Client: Which surface of the target does this nanobody cover? The target is a DUF982 domain-containing protein from Ciceribacter, possibly just one domain of it.

Target sequence: MEDHMNELHITWCKPVIIRLPSGLTRRFDGPYEAKDFLENEWPLRRGRHRDNASRQCEAALKRIGSAEIAREAFIAAAIEADCYDTGEIAAAA

Starting nanobody: QVQLVESGGGLVQPGGSLRLSCAASGFTLSSFILSWVRQAPGEGFEWVSSILRSGITLDGDSAKGRFTTSRDDAKNTLYLQMSNLQPEDTGVYYCATGPVRRSVTTLGSWGQGTQVTVSS

Predicted structure:
Amino acid sequence: MEDHMNELHITWCKPVIIRLPSGLTRRFDGPYEAKDFLENEWPLRRGRHRDNASRQCEAALKRIGSAEIAREAFIAAAIEADCYDTGEIAAAA
Amino acid sequence: QVQLVESGGGLVQPGGSLRLSCAASGFTLSSFILSWVRQAPGEGFEWVSSILRSGITLDGDSAKGRFTTSRDDAKNTLYLQMSNLQPEDTGVYYCATGPVRRSVTTLGSWGQGTQVTVSS
């Protein structure tokens, strides 16, 4: 059971933070939670980057794509939806 | 200490092309999301595009279909290839660290800007 769960549980080196229009923030540690959110709770109905993020997250979960590429794709989707929130943007100064 | 320097602007006729460059010194661009913004005379800042570390680009409405953003992390340089330029594209073009779509107040470095003038 534990070995099976470890194969399915993929984490990113750094989380991605989303700030929703309601003010609520969400933390995503990997492509599983990100894909679920993209498909079920995403604030935009459509988006090129939303669609790519879903594909890249799925590819990472199937281990035929890179988890870090999926992370970048999810960030692009978040910027597209105007909900990307990272202290790193502030810390880049 | 850290600096971004834009170059490549100039005067062009409508329909023309320009390639802008943004060279970084004092730090490396490879860990940053990078953006182009512009300011037309008498207007506020307009987001043009952003590019992620992976090379994924996001384009503002004014850039779609005409501008291509790229980065060369080995040369520590950000590029904006502009084609089919129109008078509405006239303005000062700046590069900056961070995504500026929501706000132009990034905490990263800004360049001094390079003037692009499109006039017949």

Consultant: It covers a mostly helical patch. Its CDR2 loop lies against the target's Glu72, Ile75, Ala76, Ile79, Glu80 and His49, while CDR3 reaches Ile79 and the loop residues Asp82 and Tyr84. Numbering runs sequentially along each chain, with no antibody scheme. Every structure and binding effect discussed here is computed, not measured.

Client: The first candidate carries S54L in CDR2. The binder's Ser54 packs against the target's Glu72 and hydrogen-bonds to it, including through the backbone. What does leucine do?

Consultant: It is predicted to stabilize the complex, and this candidate becomes the reference. Leu54 gives up the side-chain hydrogen bond, keeps the backbone bond and packing with Glu72, and also reaches the target's Ile69. That added hydrophobic contact probably outweighs the lost bond.

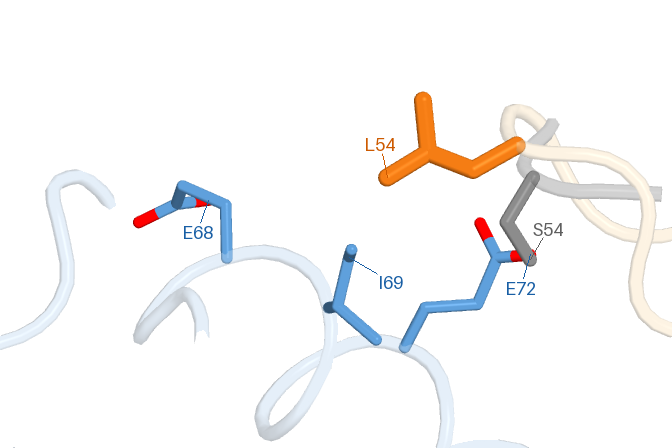
S54L beside target Glu68, Ile69 and Glu72, with the old side chain gray, the new one orange and target residues blue. Here and below, any dashes link polar atoms that lie close in one sampled model; a bond that most other predictions lack is treated as absent in the text.

Client: What about R101K in CDR3? Arg101 rests on the target's Tyr84 and hydrogen-bonds to its backbone.

Consultant: The candidate scores level with the reference, which stays. Lys101 bonds to the backbone of the target's Glu80 instead, so one long, positive side chain seems to substitute for another by finding a different partner.

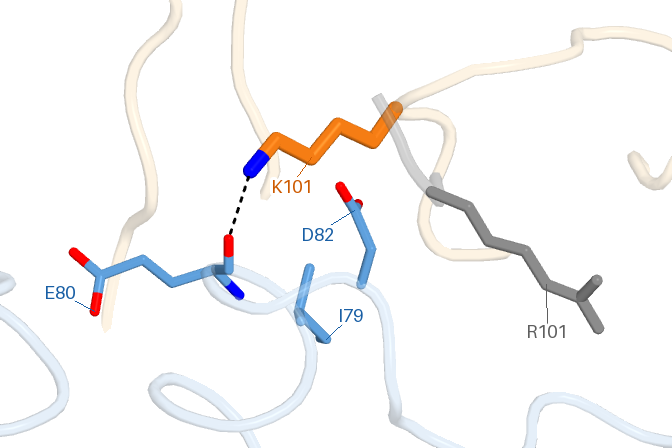
R101K with target Ile79, Glu80 and Asp82, the old binder laid onto the new pose.

Client: And L107G? Leu107, in CDR3, only grazes the target's Ala90.

Consultant: The modelled interaction is essentially unchanged, and Leu107 stays. Glycine makes no lasting target contact, while the binder's Arg102 picks up a salt bridge to the target's Asp82. The leucine apparently contributes little to the interface.

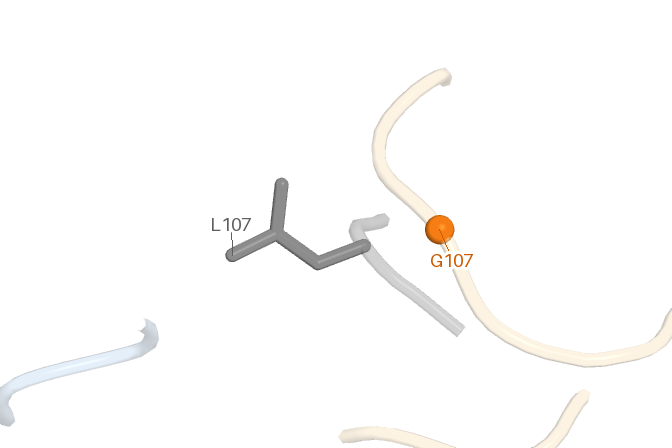
L107G, with no target residue close enough to be drawn.

Client: In CDR1, Phe32 brushes the target's Ala90 and Ala91. How does F32H fare?

Consultant: It scores about the same, so the reference stands. His32 has no steady hold on the target, and the phenylalanine's light touch was probably too slight to be missed.

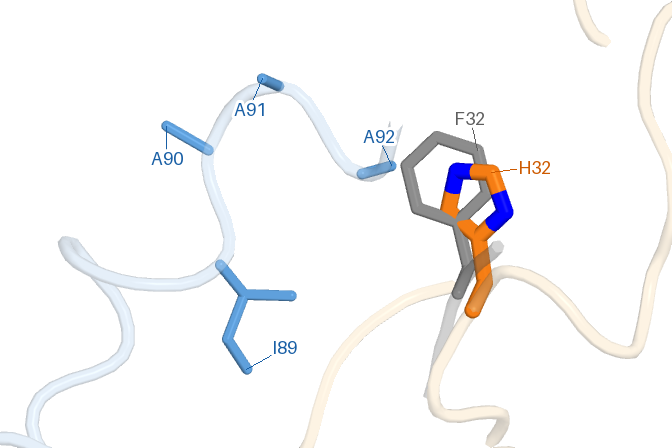
F32H near target Ile89, Ala90, Ala91 and Ala92.

Client: Back in CDR2, Arg53 makes a backbone hydrogen bond to the target's Glu72. What happens with R53P?

Consultant: The modelled interaction gets stronger, and the reference now carries both S54L and R53P. Proline has no backbone NH to donate and only skims Glu72, so direct contacts don't explain the gain. In the starting design, Arg53 forms a salt bridge with Glu72 but also sits near the target's positive Arg71. Removing that repulsion may help, and proline may also steady the loop.

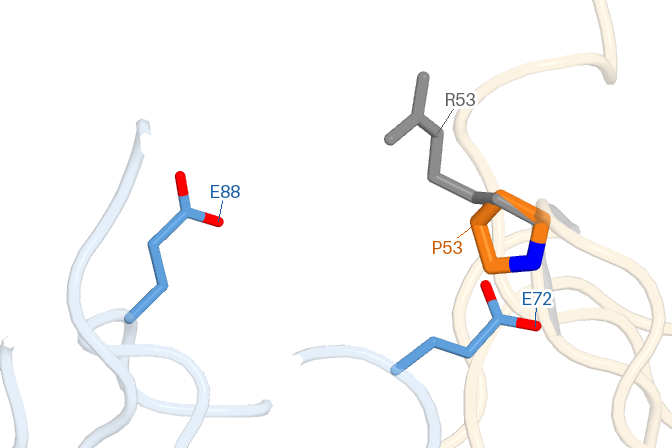
R53P with target Glu72 and Glu88.

Client: S103D puts a negative charge in CDR3, where Ser103 has no stable target contact. What is the result?

Consultant: There is no appreciable difference, and the change is set aside. Asp103 stays clear of the target too, so its charge presumably has little to attract or repel.

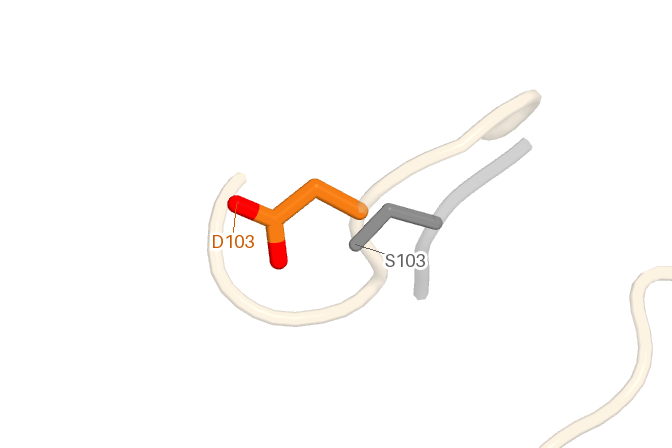
S103D, with no target residue within drawing range.

Client: R101K comes up again on this reference, where Arg101 packs against the target's Ile79 and bonds to the backbone of Glu80. How does it compare?

Consultant: The two score alike, and arginine stays. This time Lys101 lies against the target's Asp82 and forms a salt bridge with it. Shifting partners with no net effect suggest a flexible position beside an acidic patch.

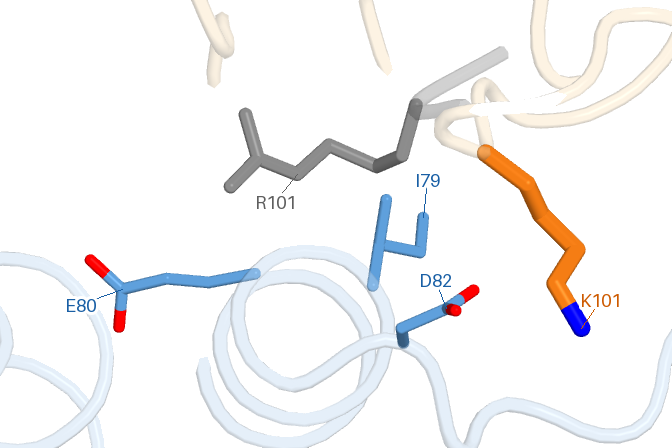
R101K alongside target Ile79, Glu80 and Asp82.

Client: The binder's Leu58, in CDR2, sits against the target's His49, Ala76, Ile79 and Glu80. What does L58Y do?

Consultant: It scores far below the reference and is dropped. Tyr58 keeps His49 and Ile79 but loses Ala76 and Glu80. Elsewhere, the binder's Leu52 comes off Ala76 and its Pro99 comes off Ile79. The ring is probably too bulky for this spot and pries neighbouring contacts apart.

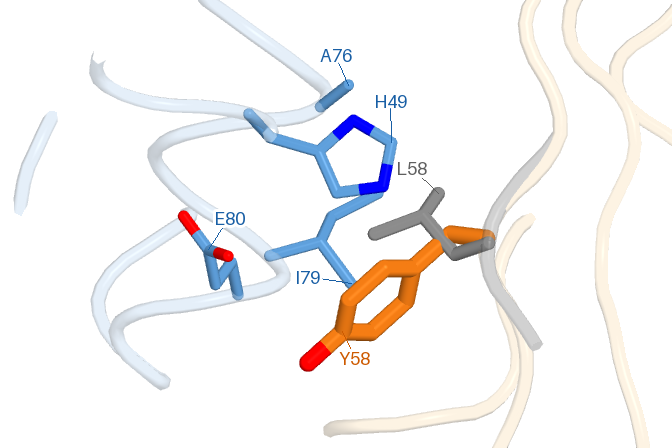
L58Y among target His49, Ala76, Ile79 and Glu80.

Client: How about T105S? Thr105, in CDR3, makes no consistent contact with the target.

Consultant: The prediction hardly moves, and Thr105 remains. Serine doesn't engage the target either, so the missing methyl group likely has no role at the interface.

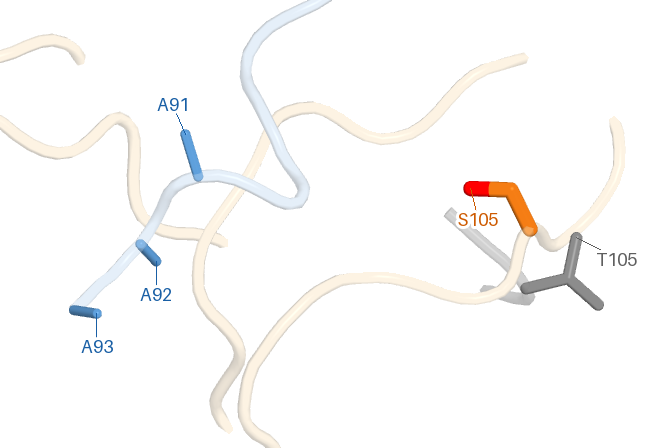
T105S with target Ala91, Ala92 and Ala93.

Client: The binder's Pro53 only skims the target's Glu72. What comes of P53M?

Consultant: The modelled interaction is about as strong as before, so proline stays. Met53 restores the backbone hydrogen bond to Glu72, which may offset any rigidity lost. Evidently this position can do as well without proline's ring.

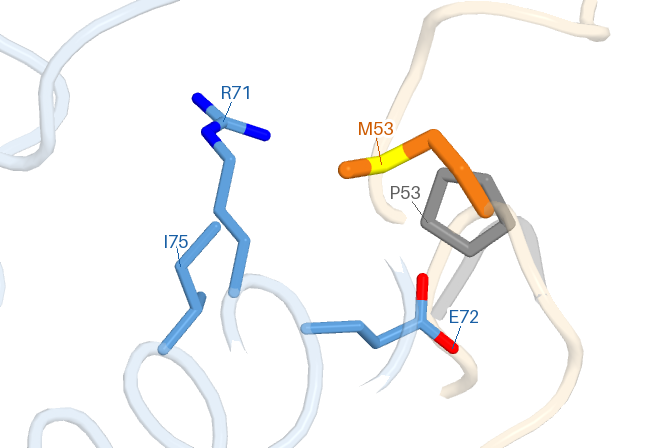
P53M beside target Arg71, Glu72 and Ile75.

Client: L54I swaps the binder's leucine for its isomer. Leu54 packs against the target's Ile69 and Glu72, with a backbone bond to Glu72. What is predicted?

Consultant: The change is predicted to destabilize the complex sharply, and Leu54 is kept. Ile54 still touches Glu72 but loses Ile69 and the backbone bond. The binder's Gly55 and Ile56 lose their backbone bonds to Glu72 as well, although Pro53 now packs against it. Isoleucine branches right next to the backbone, which probably distorts the turn that cradles this glutamate.

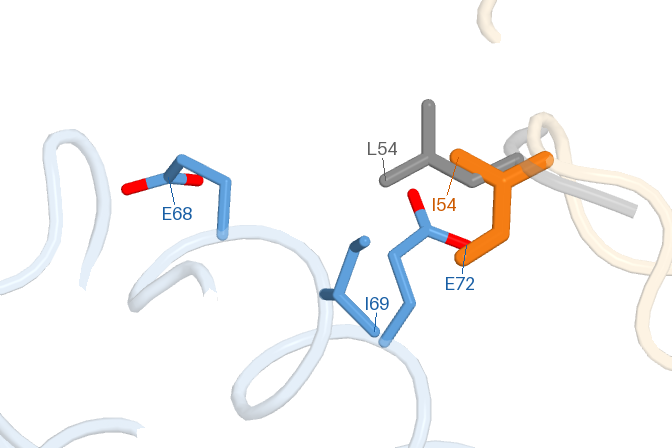
L54I with target Glu68, Ile69 and Glu72.

Client: Thr57, in CDR2, has a backbone hydrogen bond to the target's His49. Does T57V make a difference?

Consultant: It scores on a par with the reference, which is retained. The similarly shaped Val57 loses the bond and just brushes His49, suggesting that neither the bond nor threonine's hydroxyl contributes much.

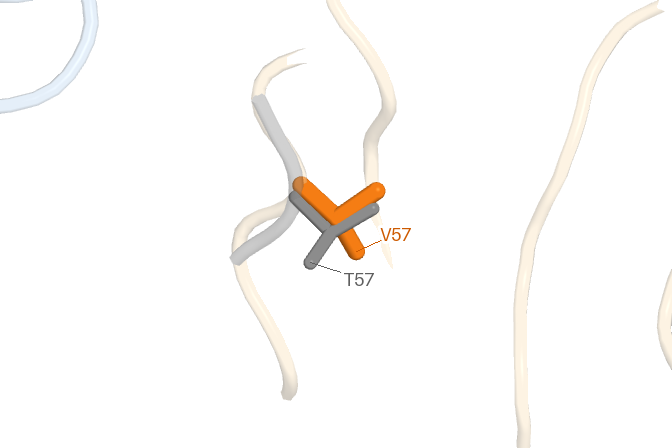
T57V, with no target residue near enough to be shown.

Client: And L58T, at the binder leucine that touches the target's His49, Ala76, Ile79 and Glu80?

Consultant: The modelled interaction gets much weaker, so Leu58 stays. Thr58 still meets His49, Ala76 and Ile79 but no longer reaches Glu80, and a new salt bridge from the binder's Arg101 to the target's Asp82 doesn't compensate. Threonine is shorter and more polar, and likely underfills the space. Together with tyrosine, it points to a need for a hydrophobic side chain of about leucine's size.

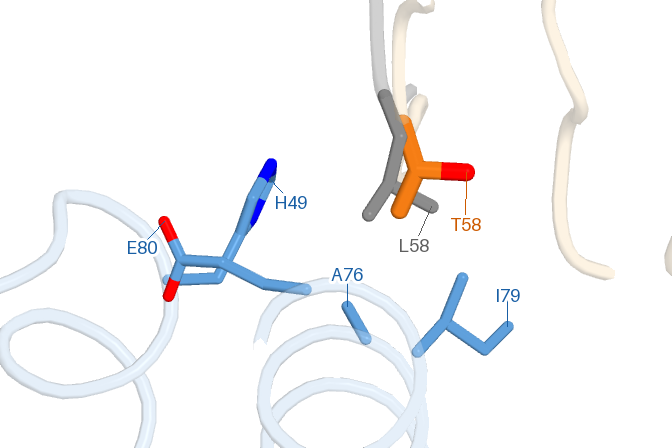
L58T against target His49, Ala76, Ile79 and Glu80.

Client: What does P53N do, replacing the binder proline that lightly touches the target's Glu72?

Consultant: This candidate scores below the reference and is not kept. Asn53 makes the backbone bond to Glu72, but the binder's Pro99 loses its packing against the target's Ile79. Methionine makes the same bond without a penalty, so a short polar side chain may suit the spot less well. How that reaches Pro99 is unclear.

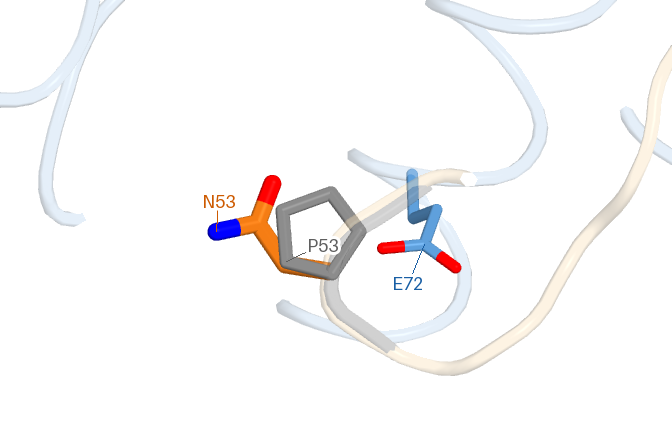
P53N next to target Glu72.

Client: P53W puts a large aromatic ring in place of that same proline at the edge of the target's Glu72. How does it score?

Consultant: It comes out even with the reference, so Pro53 remains. Trp53 bonds to Glu72 through its backbone and packs against the target's Ile75, with no net gain. There seems to be room here for nonpolar residues of very different sizes.

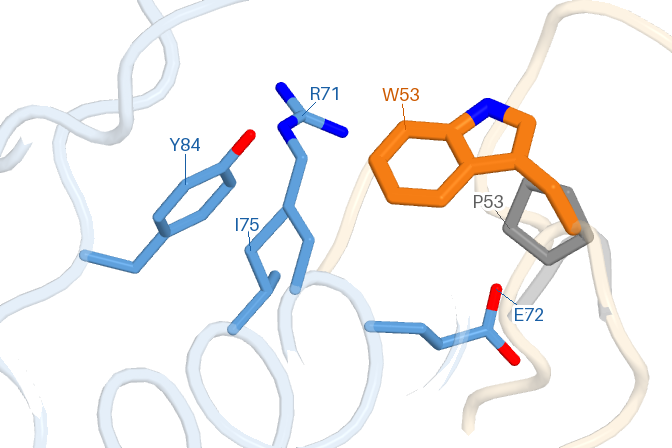
P53W with target Arg71, Glu72, Ile75 and Tyr84.

Client: In CDR3, Arg102 forms a salt bridge with the target's Asp82. What about R102K?

Consultant: The complex is predicted to be about equally stable, and arginine is retained. Lys102 rests against Asp82 without the bridge. Keeping a positive charge nearby may be enough, or the bridge may simply add little.

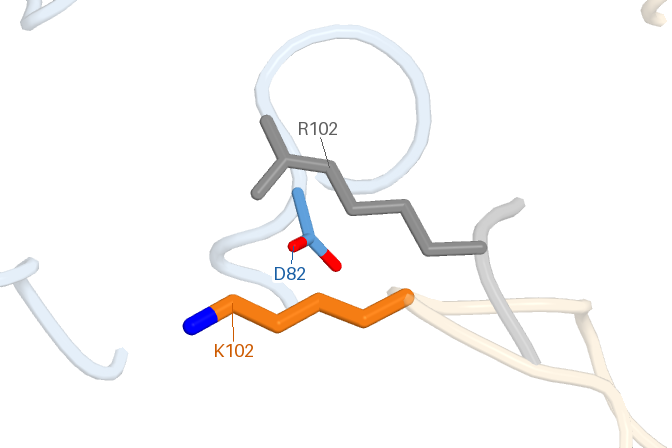
R102K beside target Asp82.

Client: The binder's Leu52, in CDR2, lies against the target's Glu72, Ile75 and Ala76. What happens with L52H?

Consultant: It is predicted to destabilize the complex severely, and the reference holds. The candidate can't be placed on the target with confidence, so its contacts can't be described. A plausible reason is that histidine's flat, polar ring fits poorly on the nonpolar surface of Ile75 and Ala76.

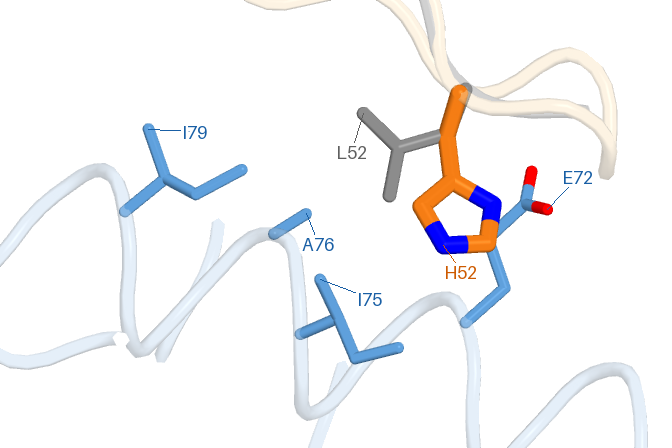
L52H laid onto the earlier design's pose, with target Glu72, Ile75, Ala76 and Ile79.

Client: What does L54T give, replacing the binder leucine that contacts the target's Ile69 and bonds to Glu72 through its backbone?

Consultant: It scores well below the reference, a large loss, and is discarded. Thr54 packs against Glu72 and bonds to it through both backbone and side chain, but misses Ile69, and the binder shifts on the target. The binder's Pro53 gains packing against Glu72, while Gly55 and Ile56 lose their backbone bonds to it and Ile56 leaves the target's Ala73. Threonine branches beside the backbone as isoleucine does, so the same distortion of the turn is a likely cause.

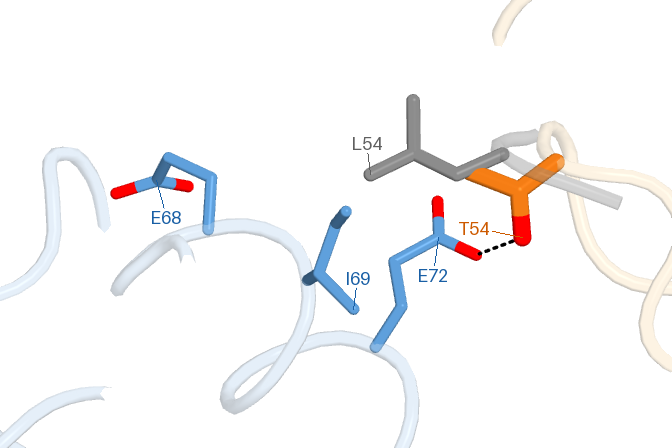
L54T near target Glu68, Ile69 and Glu72.

Client: And T57I, at the binder threonine whose backbone bonds to the target's His49?

Consultant: The modelled interaction is neither stronger nor weaker to any real degree, so Thr57 stays. Ile57 loses the bond and only grazes the target's Arg48 and His49. As with valine, the side chain seems to sit at the margin of the interface.

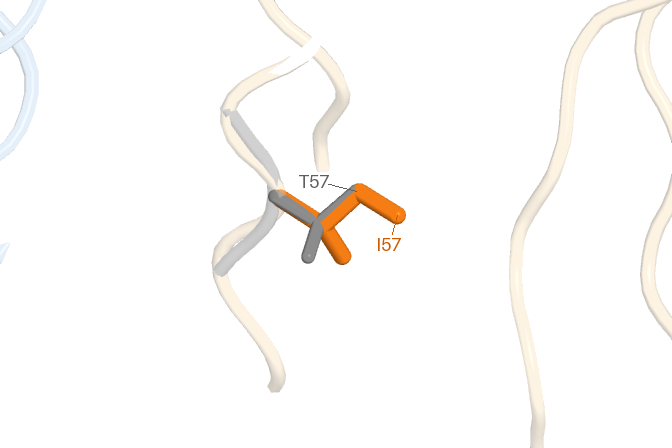
T57I, with no target residue close enough to appear.

Client: Which design is best overall?

Consultant: The one carrying S54L and R53P. It scores far above the starting nanobody, although its predicted interface is only moderately confident and real binding is unknown.

Final sequence: QVQLVESGGGLVQPGGSLRLSCAASGFTLSSFILSWVRQAPGEGFEWVSSILPLGITLDGDSAKGRFTTSRDDAKNTLYLQMSNLQPEDTGVYYCATGPVRRSVTTLGSWGQGTQVTVSS

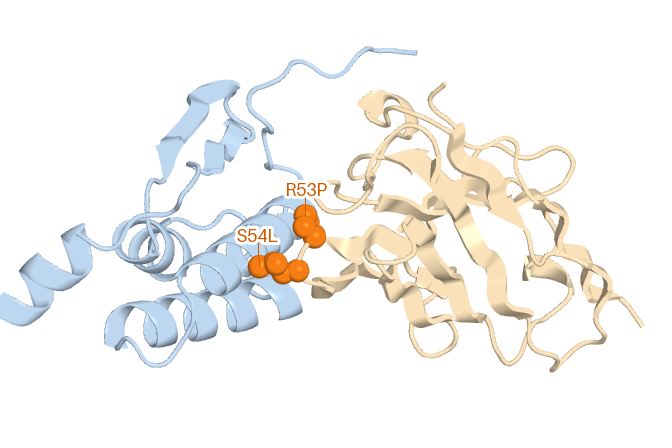
The whole final complex, with the target pale blue, the binder pale orange and the side chains that differ from the start as orange spheres.

Client: So what does this target want from a binder?

Consultant: The predictions favor a CDR2 that fits closely along the helix from the target's Ile69 to Glu80, anchored by leucines. The binder's Leu52 covers Glu72, Ile75 and Ala76, Leu54 reaches Ile69, and Leu58 fills the space among His49, Ala76, Ile79 and Glu80. The backbone of binder residues 54 to 56 hydrogen-bonds to Glu72, and preserving that arrangement appears to matter more than offering the glutamate a side-chain hydroxyl.

Binder position 53 does best with a nonpolar residue, whether proline, methionine or tryptophan. In CDR3, Pro99 packs against the target's Ile79 and Tyr84, though no candidate changes it, and arginine or lysine serves equally at 101 and 102, near the target's Glu80 and Asp82. The changes tried at binder positions 32, 57, 103, 105 and 107 make little predicted difference.

The predictions argue against histidine at binder position 52, arginine or asparagine at 53, early-branching isoleucine or threonine at 54, and either bulky tyrosine or small, polar threonine at 58. At the anchors, they favor leucine's particular shape as well as its hydrophobicity.